A nanobody against small ribosomal subunit protein bS20

Target, bacterial bS20: MPNHKSAEKRERQNKIRNAVNTSNRTRLRSQIRSLRSVIAAGNASEAQTVLSQTVSIIDKAVQKGVLHRNTAARHKARLTVRVNAIAAK

Starting nanobody: QVQLVESVGGLVQPGDSLRLSCAASGPGSIAYIMAWFRQVPGKEREFVSHIDYDGNAKYADSVEGRFTISRDSAKRTVYLQMNTLAPEDTAAYYCAAGNFLFGPLSRPSSYESWGQGTLVTVSS

The two are predicted to dock like this:
């Protein structure tokens, strides 16, 4: 049977990991919302810059385990299409 | 790349209020996390507050309840409302900006762009 100290340690580590992941997901969501705002404003030049920033952050989020790679690929693809559409006119 | 321009600080008396602003310009500035730090000569820069695009804010314990950070995304500007100022708040105040960060947002090394700093003096 696992001892009481081992169970308490696992619970503590889970809480810390969950708080870090929640904070990282909140920051990622905020970044994506900022890009959507720029897309809606129709500023092609800024949208391209913010897209580059957003792609880098999404890739880092996958690297840190914050986001699954398949979800990341869908985000990047969808956002890229929208930015390219406003860049084309 | 992002450039930051702080408002003029000031000389105030204890108990007074002062509002600082920091305008961000440059490509991608709307997406940055914005923060305020302060520094007394001979000491390390101290975290004051940070805010993200959605308005999620955090504060150092020493200023929580007295200071309020806010942002106006349309103007690309962050504000620091400083109430109930005390002589201990005398410092050079710096605006800082950074992209999505994995490290603690309370550390100066987490931010890539900095303003020139503005002096706030609270007389004793």
């Amino acid at each position: 049977m696992p001892n009481h100290k081992s169970a308490e340690k696992r619970e503590r580590q889970n809480k810390i990991r969950n708080a870090v992941n929640t904070s990282n997901r909140t920051r990622l969501r905020s970044q994506i919302r900022s890009l959507r705002s720029v897309i809606a404003a129709g500023n092609a030049s800024e949208a391209q810059t913010v897209l580059s920033q957003t792609v880098s952050i999404i890739d880092k989020a996958v690297q840190k385990g914050v986001l699954h790679r398949n979800t990341a690929a869908r985000h990047k693809a969808r956002l890229t299409v929208r930015v390219n559409a406003i860049a084309a006119k | 790349q992002v450039q930051l321009v702080e408002s003029v600080g000031g000389l105030v008396q204890p108990g007074d209020s002062l509002r600082l602003s920091c305008a961000a310009s440059g490509p991608g500035s709307i997406a940055y996390i914005m923060a305020w730090f302060r520094q007394v000569p001979g000491k390390e820069r101290e975290f004051v507050s940070h805010i993200d695009y959605d308005g999620n804010a955090k504060y150092a314990d020493s200023v929580e309840g007295r200071f309020t950070i806010s942002r106006d995304s349309a103007k690309r500007t962050v504000y620091l409302q400083m109430n109930t100022l005390a002589p201990e708040d005398t410092a050079a105040y710096y605006c800082a900006a950074g992209n999505f960060l994995f490290g603690p947002l309370s550390r100066p090394s987490s931010y890539e762009s900095w303003g020139q700093g503005t002096l706030v003096t609270v007389s004793s």

The site was a helical surface spanning target Asn24 to Lys64, rich in basic side chains but also carrying Glu46 and the hydrophobic Val38 and Val50. All three CDR loops of the nanobody touched it, and framework Arg76 formed a salt bridge with target Glu46. Numbering is sequential along each chain and follows no antibody scheme.

All structures and binding outcomes here were computed, not measured. Each variant made swaps in the nanobody, starting from the running best, and was compared with that design.

1. Ser29 to Gly was paired with Leu105 to Val. Ser29 had grazed target Glu46, and Leu105 had rested against target Arg27. Predicted binding was weaker. No reliable pose emerged; the shorter valine may have lost its reach to Arg27, but neither swap was tested alone.

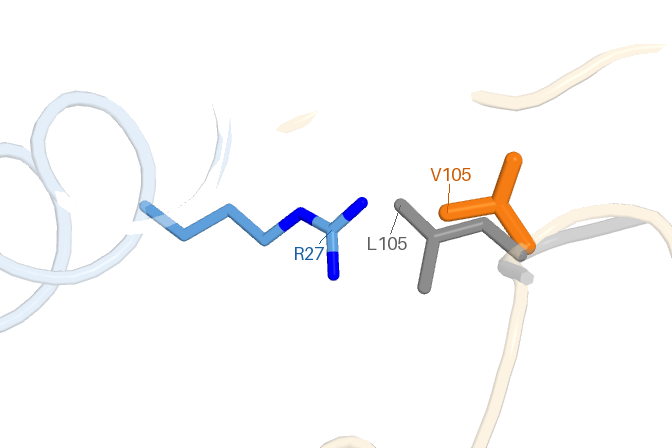
Leu105 to Val beside target Arg27, overlaid on the earlier pose, with the old side chain gray, the new one orange and the target blue. Dashes in these pictures mark polar contacts in a single prediction; the discussion ignores those that don't recur across predictions.

2. Tyr53 to Ala came with Gly103 to Pro. Tyr53 had lain against target Arg33 and Ser34, hydrogen-bonding to Ser37 and, through a backbone bond, to Ser30; Gly103 had brushed target Arg27. The pair made predicted binding much weaker. The complex could not be placed confidently, and either losing the ring or stiffening CDR3 could have been responsible.

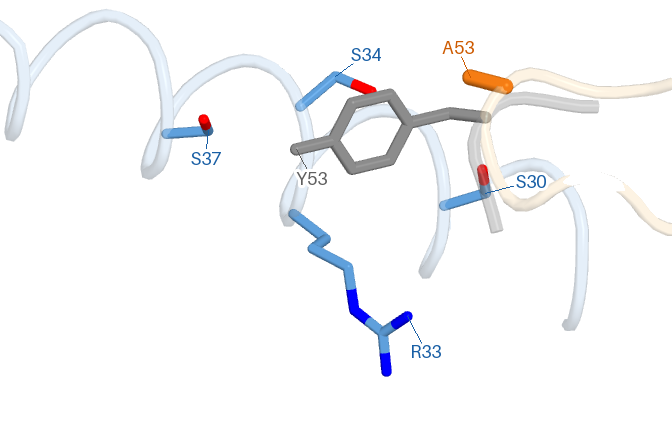
Tyr53 to Ala with target Ser30, Arg33, Ser34 and Ser37.

3. Tyr53 to Phe removed the hydroxyl from the ring beside target Ser37, while Ser110 to Asp changed a residue with no lasting target contact. Predicted binding was stronger, and this variant became the running best. Phe53 kept the other tyrosine contacts and now packed against Ser37. Asp110 made no steady contact, and binder Asp54 stopped packing against target Arg33. The hydroxyl seemed dispensable, but the contacts did not explain the gain.

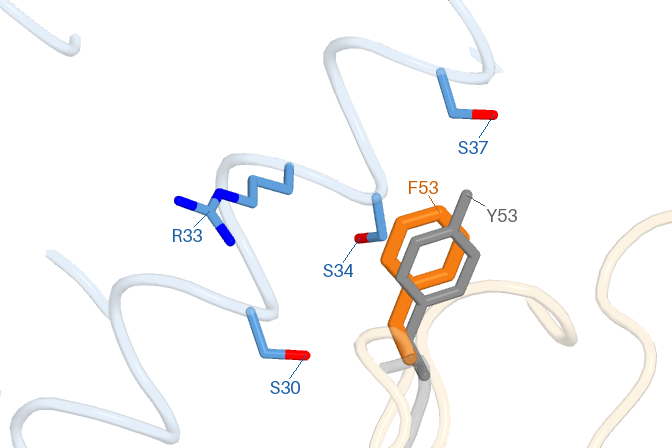
Tyr53 to Phe with target Ser30, Arg33, Ser34 and Ser37.

4. Gly28 to Ala added a methyl group where CDR1 had skimmed target Glu46, Thr49, Val50 and Gln53. Binding was predicted to be much weaker. No dependable pose was found, suggesting that this spot needed glycine's small size or backbone freedom.

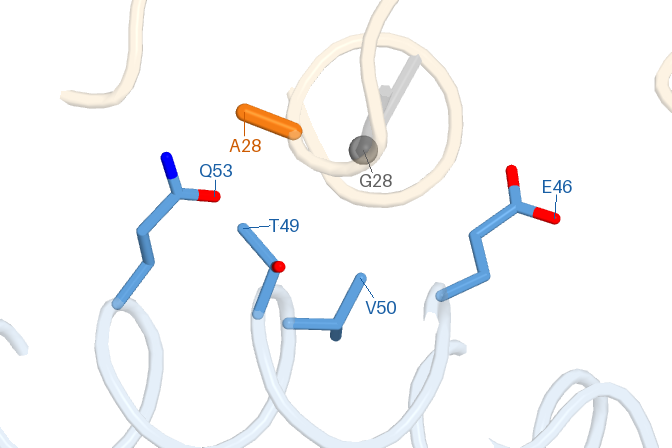
Gly28 to Ala near target Glu46, Thr49, Val50 and Gln53.

5. Ala31 to Ile and Ile33 to Val both altered CDR1. Ala31 had sat against target Val50, and Ile33 had lightly touched target Arg27. The variant had much weaker predicted binding. Its pose was uncertain; crowding by the larger Ile31 was one possible cause.

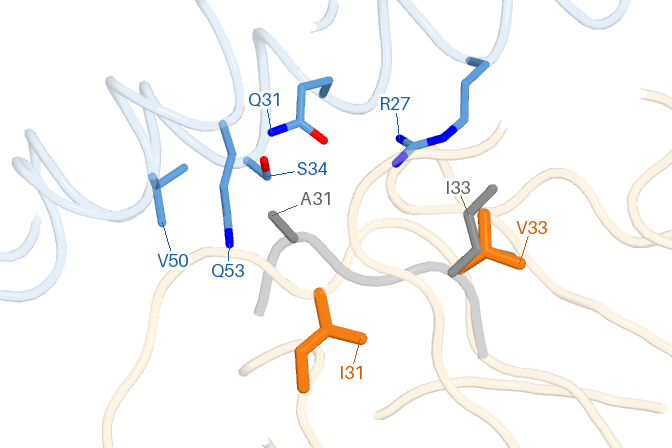
Ala31 to Ile and Ile33 to Val on the earlier pose, near target Arg27, Gln31, Ser34, Val50 and Gln53.

6. Gly26 to Tyr placed a large ring at a position that had only just reached target Glu46. Predicted binding became much weaker. With no trustworthy pose, a distorted CDR1 loop could only be suspected.

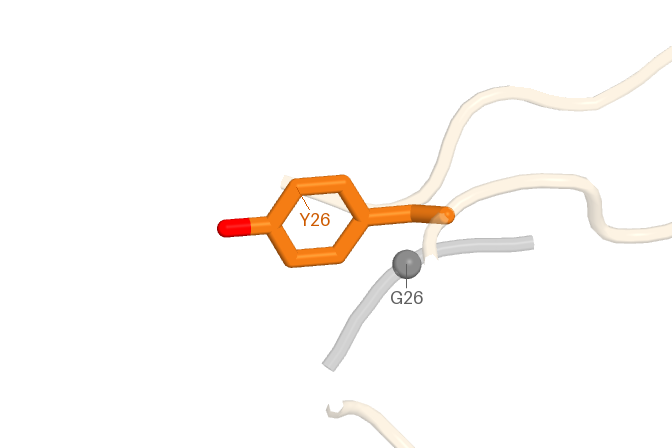
Gly26 to Tyr on the earlier pose, with no target residue near enough to draw.

7. Asn56 to Asp and Asn99 to Asp turned two amides into acids. Asn56 had grazed target Thr26, and Asn99 had leaned on target Gln53. Much weaker predicted binding followed. No pose was reliable enough to show why, but added negative charge evidently did not suit every part of this basic target.

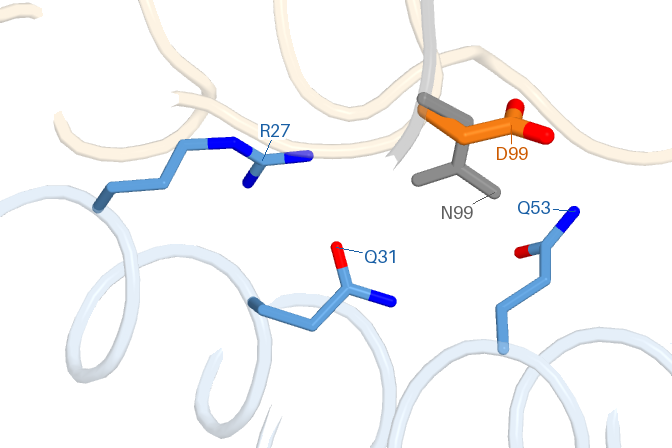
Asn99 to Asp on the earlier pose, near target Arg27, Gln31 and Gln53.

8. Tyr32 to Lys accompanied Phe53 to Asp. Tyr32 had brushed target Gln53, while binder Phe53 had covered target Arg33, Ser34 and Ser37. Predicted binding was far weaker. The nanobody had no settled placement, plausibly because a small acid could not replace the ring at 53, though Lys32 may also have mattered.

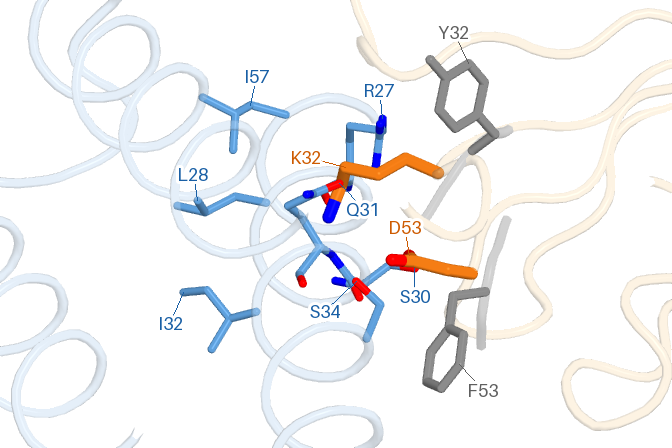
Phe53 to Asp and Tyr32 to Lys on the earlier pose, with target residues including Arg27, Ser30, Gln31 and Ser34.

9. Phe100 to Val was combined with Leu101 to Asp. In the running best, Phe100 had contacted target Gln53 and Ser56, and Leu101 had made a backbone hydrogen bond to target Arg27. Predicted binding grew stronger, and both swaps were carried forward. Val100 settled against target Arg27, Gln31 and Ile57. Asp101 kept the backbone bond and added packing and a salt bridge with target Lys60. A closer fit and the charge pairing probably helped, in unknown proportions.

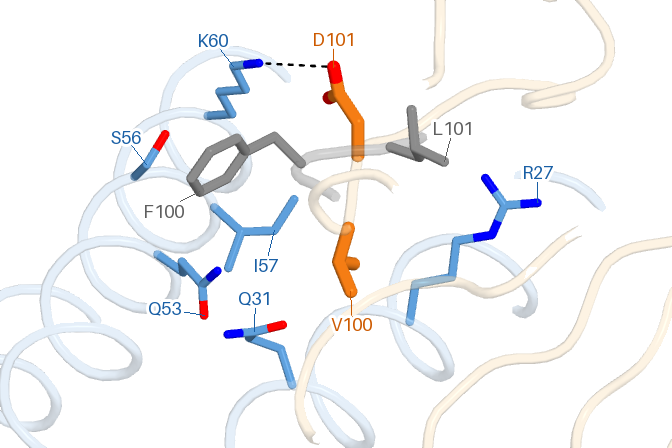
Phe100 to Val and Leu101 to Asp with target Arg27, Gln31, Gln53, Ser56, Ile57 and Lys60.

10. Asn99 to Lys replaced a residue that by then hydrogen-bonded to target Gln53. The swap gave stronger predicted binding and joined the running best. Lys99 made only glancing contact with Gln53, so its contacts left the improvement unexplained.

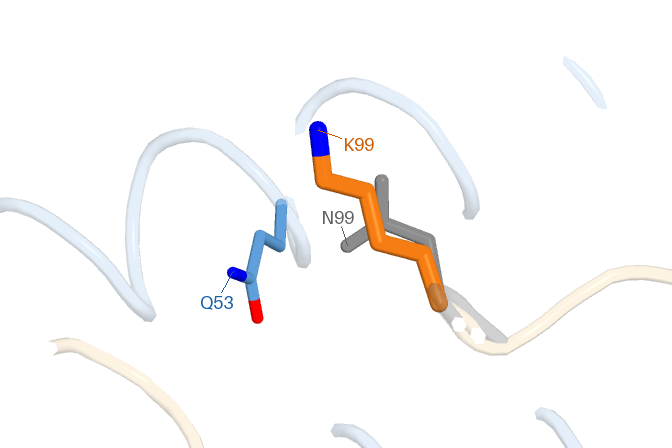
Asn99 to Lys beside target Gln53.

11. Asp52 to Val removed a charge from a CDR2 residue resting on target Ser30. Predicted binding was essentially unchanged, and Asp52 stayed. Valine rested on the same serine, suggesting that this contact did not need an acid.

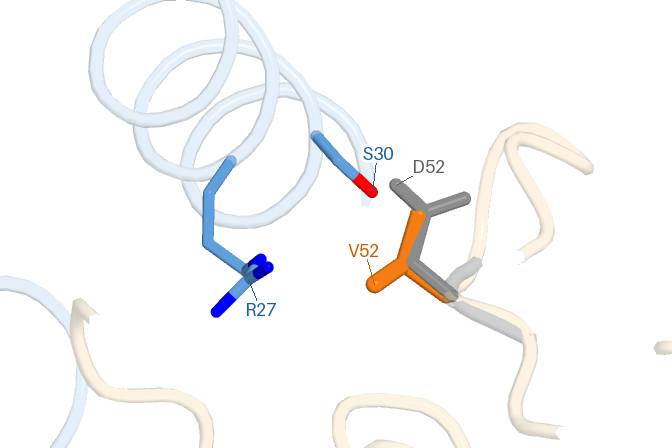
Asp52 to Val near target Arg27 and Ser30.

12. Val100 to Asp and Asp101 to Val exchanged two neighbours. Val100 had touched target Arg27, Gln31 and Ile57, and Asp101 had paired with target Lys60. The exchange left predicted binding weaker. Asp100 took over the salt bridge, while Val101 kept the backbone bond and lay against Arg27 and Ile57. Binder Asp52, Asp54 and Gly103 even gained contacts with target Arg27, Arg33 and Asn24, respectively. The previous order perhaps fitted better, but the contacts gave no clear reason.

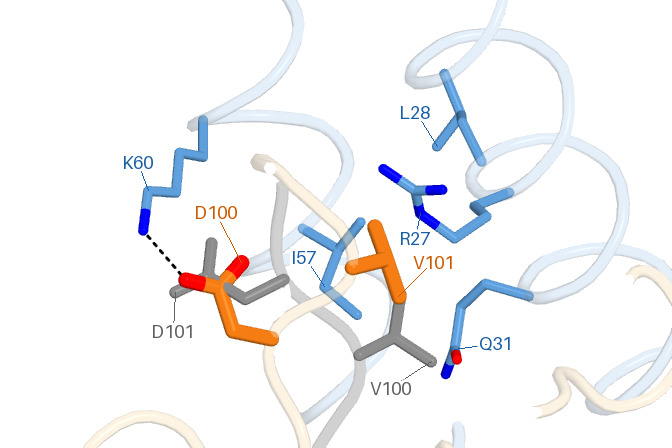
Val100 to Asp and Asp101 to Val with target Arg27, Leu28, Gln31, Ile57 and Lys60.

13. Asp52 to Leu and Val100 to Tyr added bulk in two loops. Asp52 had contacted target Ser30, and Val100 had met target Arg27, Gln31 and Ile57. Predicted binding came out much weaker. Leu52 left Ser30 and merely grazed Arg27, while Tyr100 retained Arg27 and Ile57 but lost Gln31. Either side chain may have been too large.

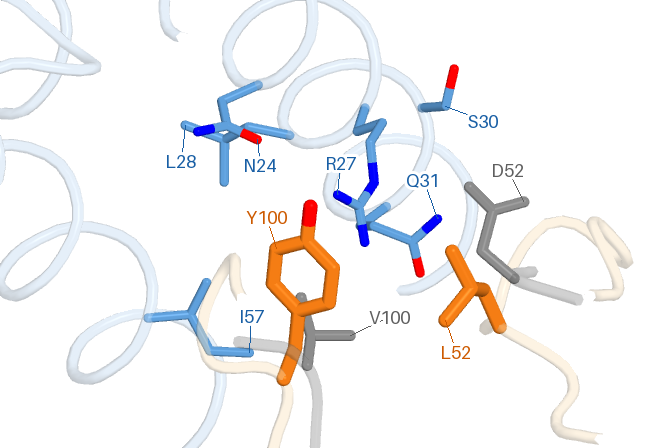
Val100 to Tyr and Asp52 to Leu with target residues including Arg27, Ser30, Gln31 and Ile57.

14. Pro27 to Asp came with Val100 to Thr. Pro27 had rested on target Thr49, and Val100 on target Arg27, Gln31 and Ile57. Predicted binding held about level, and neither swap was kept. Asp27 stayed against Thr49 and added a hydrogen bond to it, whereas Thr100 packed only against Ile57. Both swaps may have been tolerated, or their effects may have cancelled.

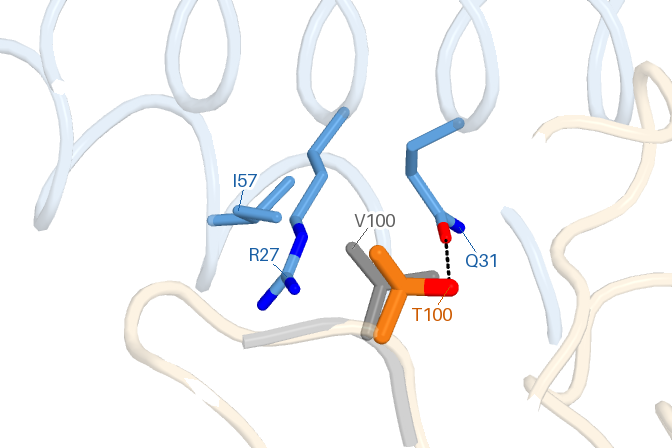
Val100 to Thr with target Arg27, Gln31 and Ile57.

15. Gly103 to Glu added an acid where the backbone had hydrogen-bonded to target Arg27. There was little change in predicted binding, so the running best stood. Glu103 preserved that bond without forming a salt bridge, suggesting that its side chain contributed little.

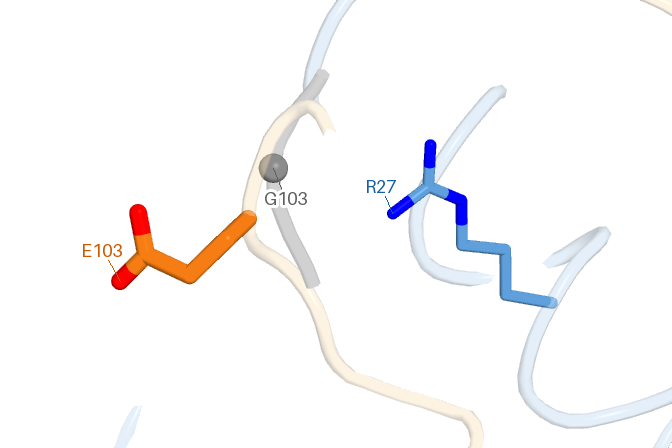
Gly103 to Glu beside target Arg27.

16. Ile30 to Tyr was paired with Phe53 to His. Ile30 had lightly touched target Ser37, Val38 and Glu46; Phe53 had covered target Arg33, Ser34 and Ser37, with a backbone bond to Ser30. Binding was predicted to be far weaker. Tyr30 pressed against Ser34, Ser37 and Val38 and made a backbone bond to Glu46, but His53 retained only Ser34. Binder Tyr32 gained packing with target Gln53, while Asp52 lost its packing and Asp54 its backbone bond with target Ser30. The CDR1 gains apparently could not offset a loosened CDR2.

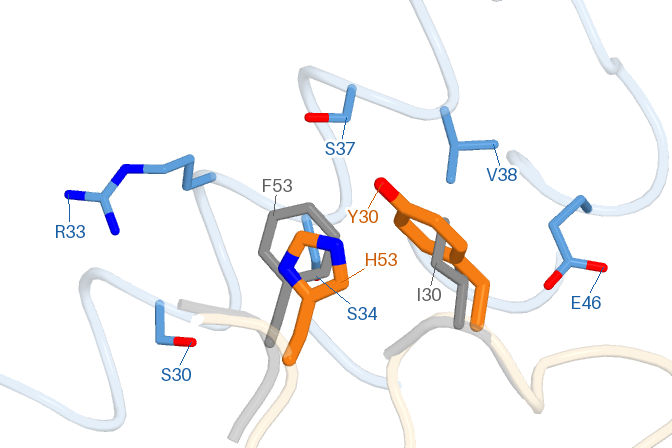
Phe53 to His and Ile30 to Tyr with target Ser30, Arg33, Ser34, Ser37, Val38 and Glu46.

The best design overall was variant 10, carrying Tyr53 to Phe, Asn99 to Lys, Phe100 to Val, Leu101 to Asp and Ser110 to Asp. Its predicted binding was much stronger than the starting nanobody's, and its interface was modelled with moderate confidence.

Final nanobody: QVQLVESVGGLVQPGDSLRLSCAASGPGSIAYIMAWFRQVPGKEREFVSHIDFDGNAKYADSVEGRFTISRDSAKRTVYLQMNTLAPEDTAAYYCAAGKVDFGPLSRPSDYESWGQGTLVTVSS

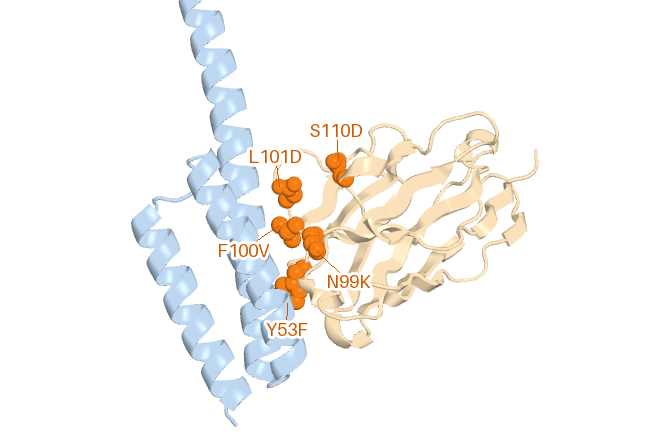
The final complex, with the target pale blue, the binder pale orange and side chains that differ from the start as orange spheres.

In CDR2, the predictions favored a hydrophobic ring, Phe53, across target Arg33, Ser34 and Ser37, with the acidic Asp54 pairing with Arg33. In CDR3, they favored the compact Val100 against target Arg27, Gln31 and Ile57, followed by an acid at 101 facing target Lys60. The aromatic Phe102, never varied, lay against target Asn24, Ile57, Lys60, Ala61 and Lys64. Leu105 and backbone bonds from 101 and 103 held target Arg27, and framework Arg76 paired with target Glu46. Lysine was preferred over asparagine at 99, for no evident reason.

The predictions disfavored enlarging binder Gly26 or Gly28 and reversing the residues at 100 and 101. On the less certain evidence of paired swaps, they also argued against bulk at 31, 52 or 100, acids at 56 and 99, and alanine, aspartate or histidine at 53.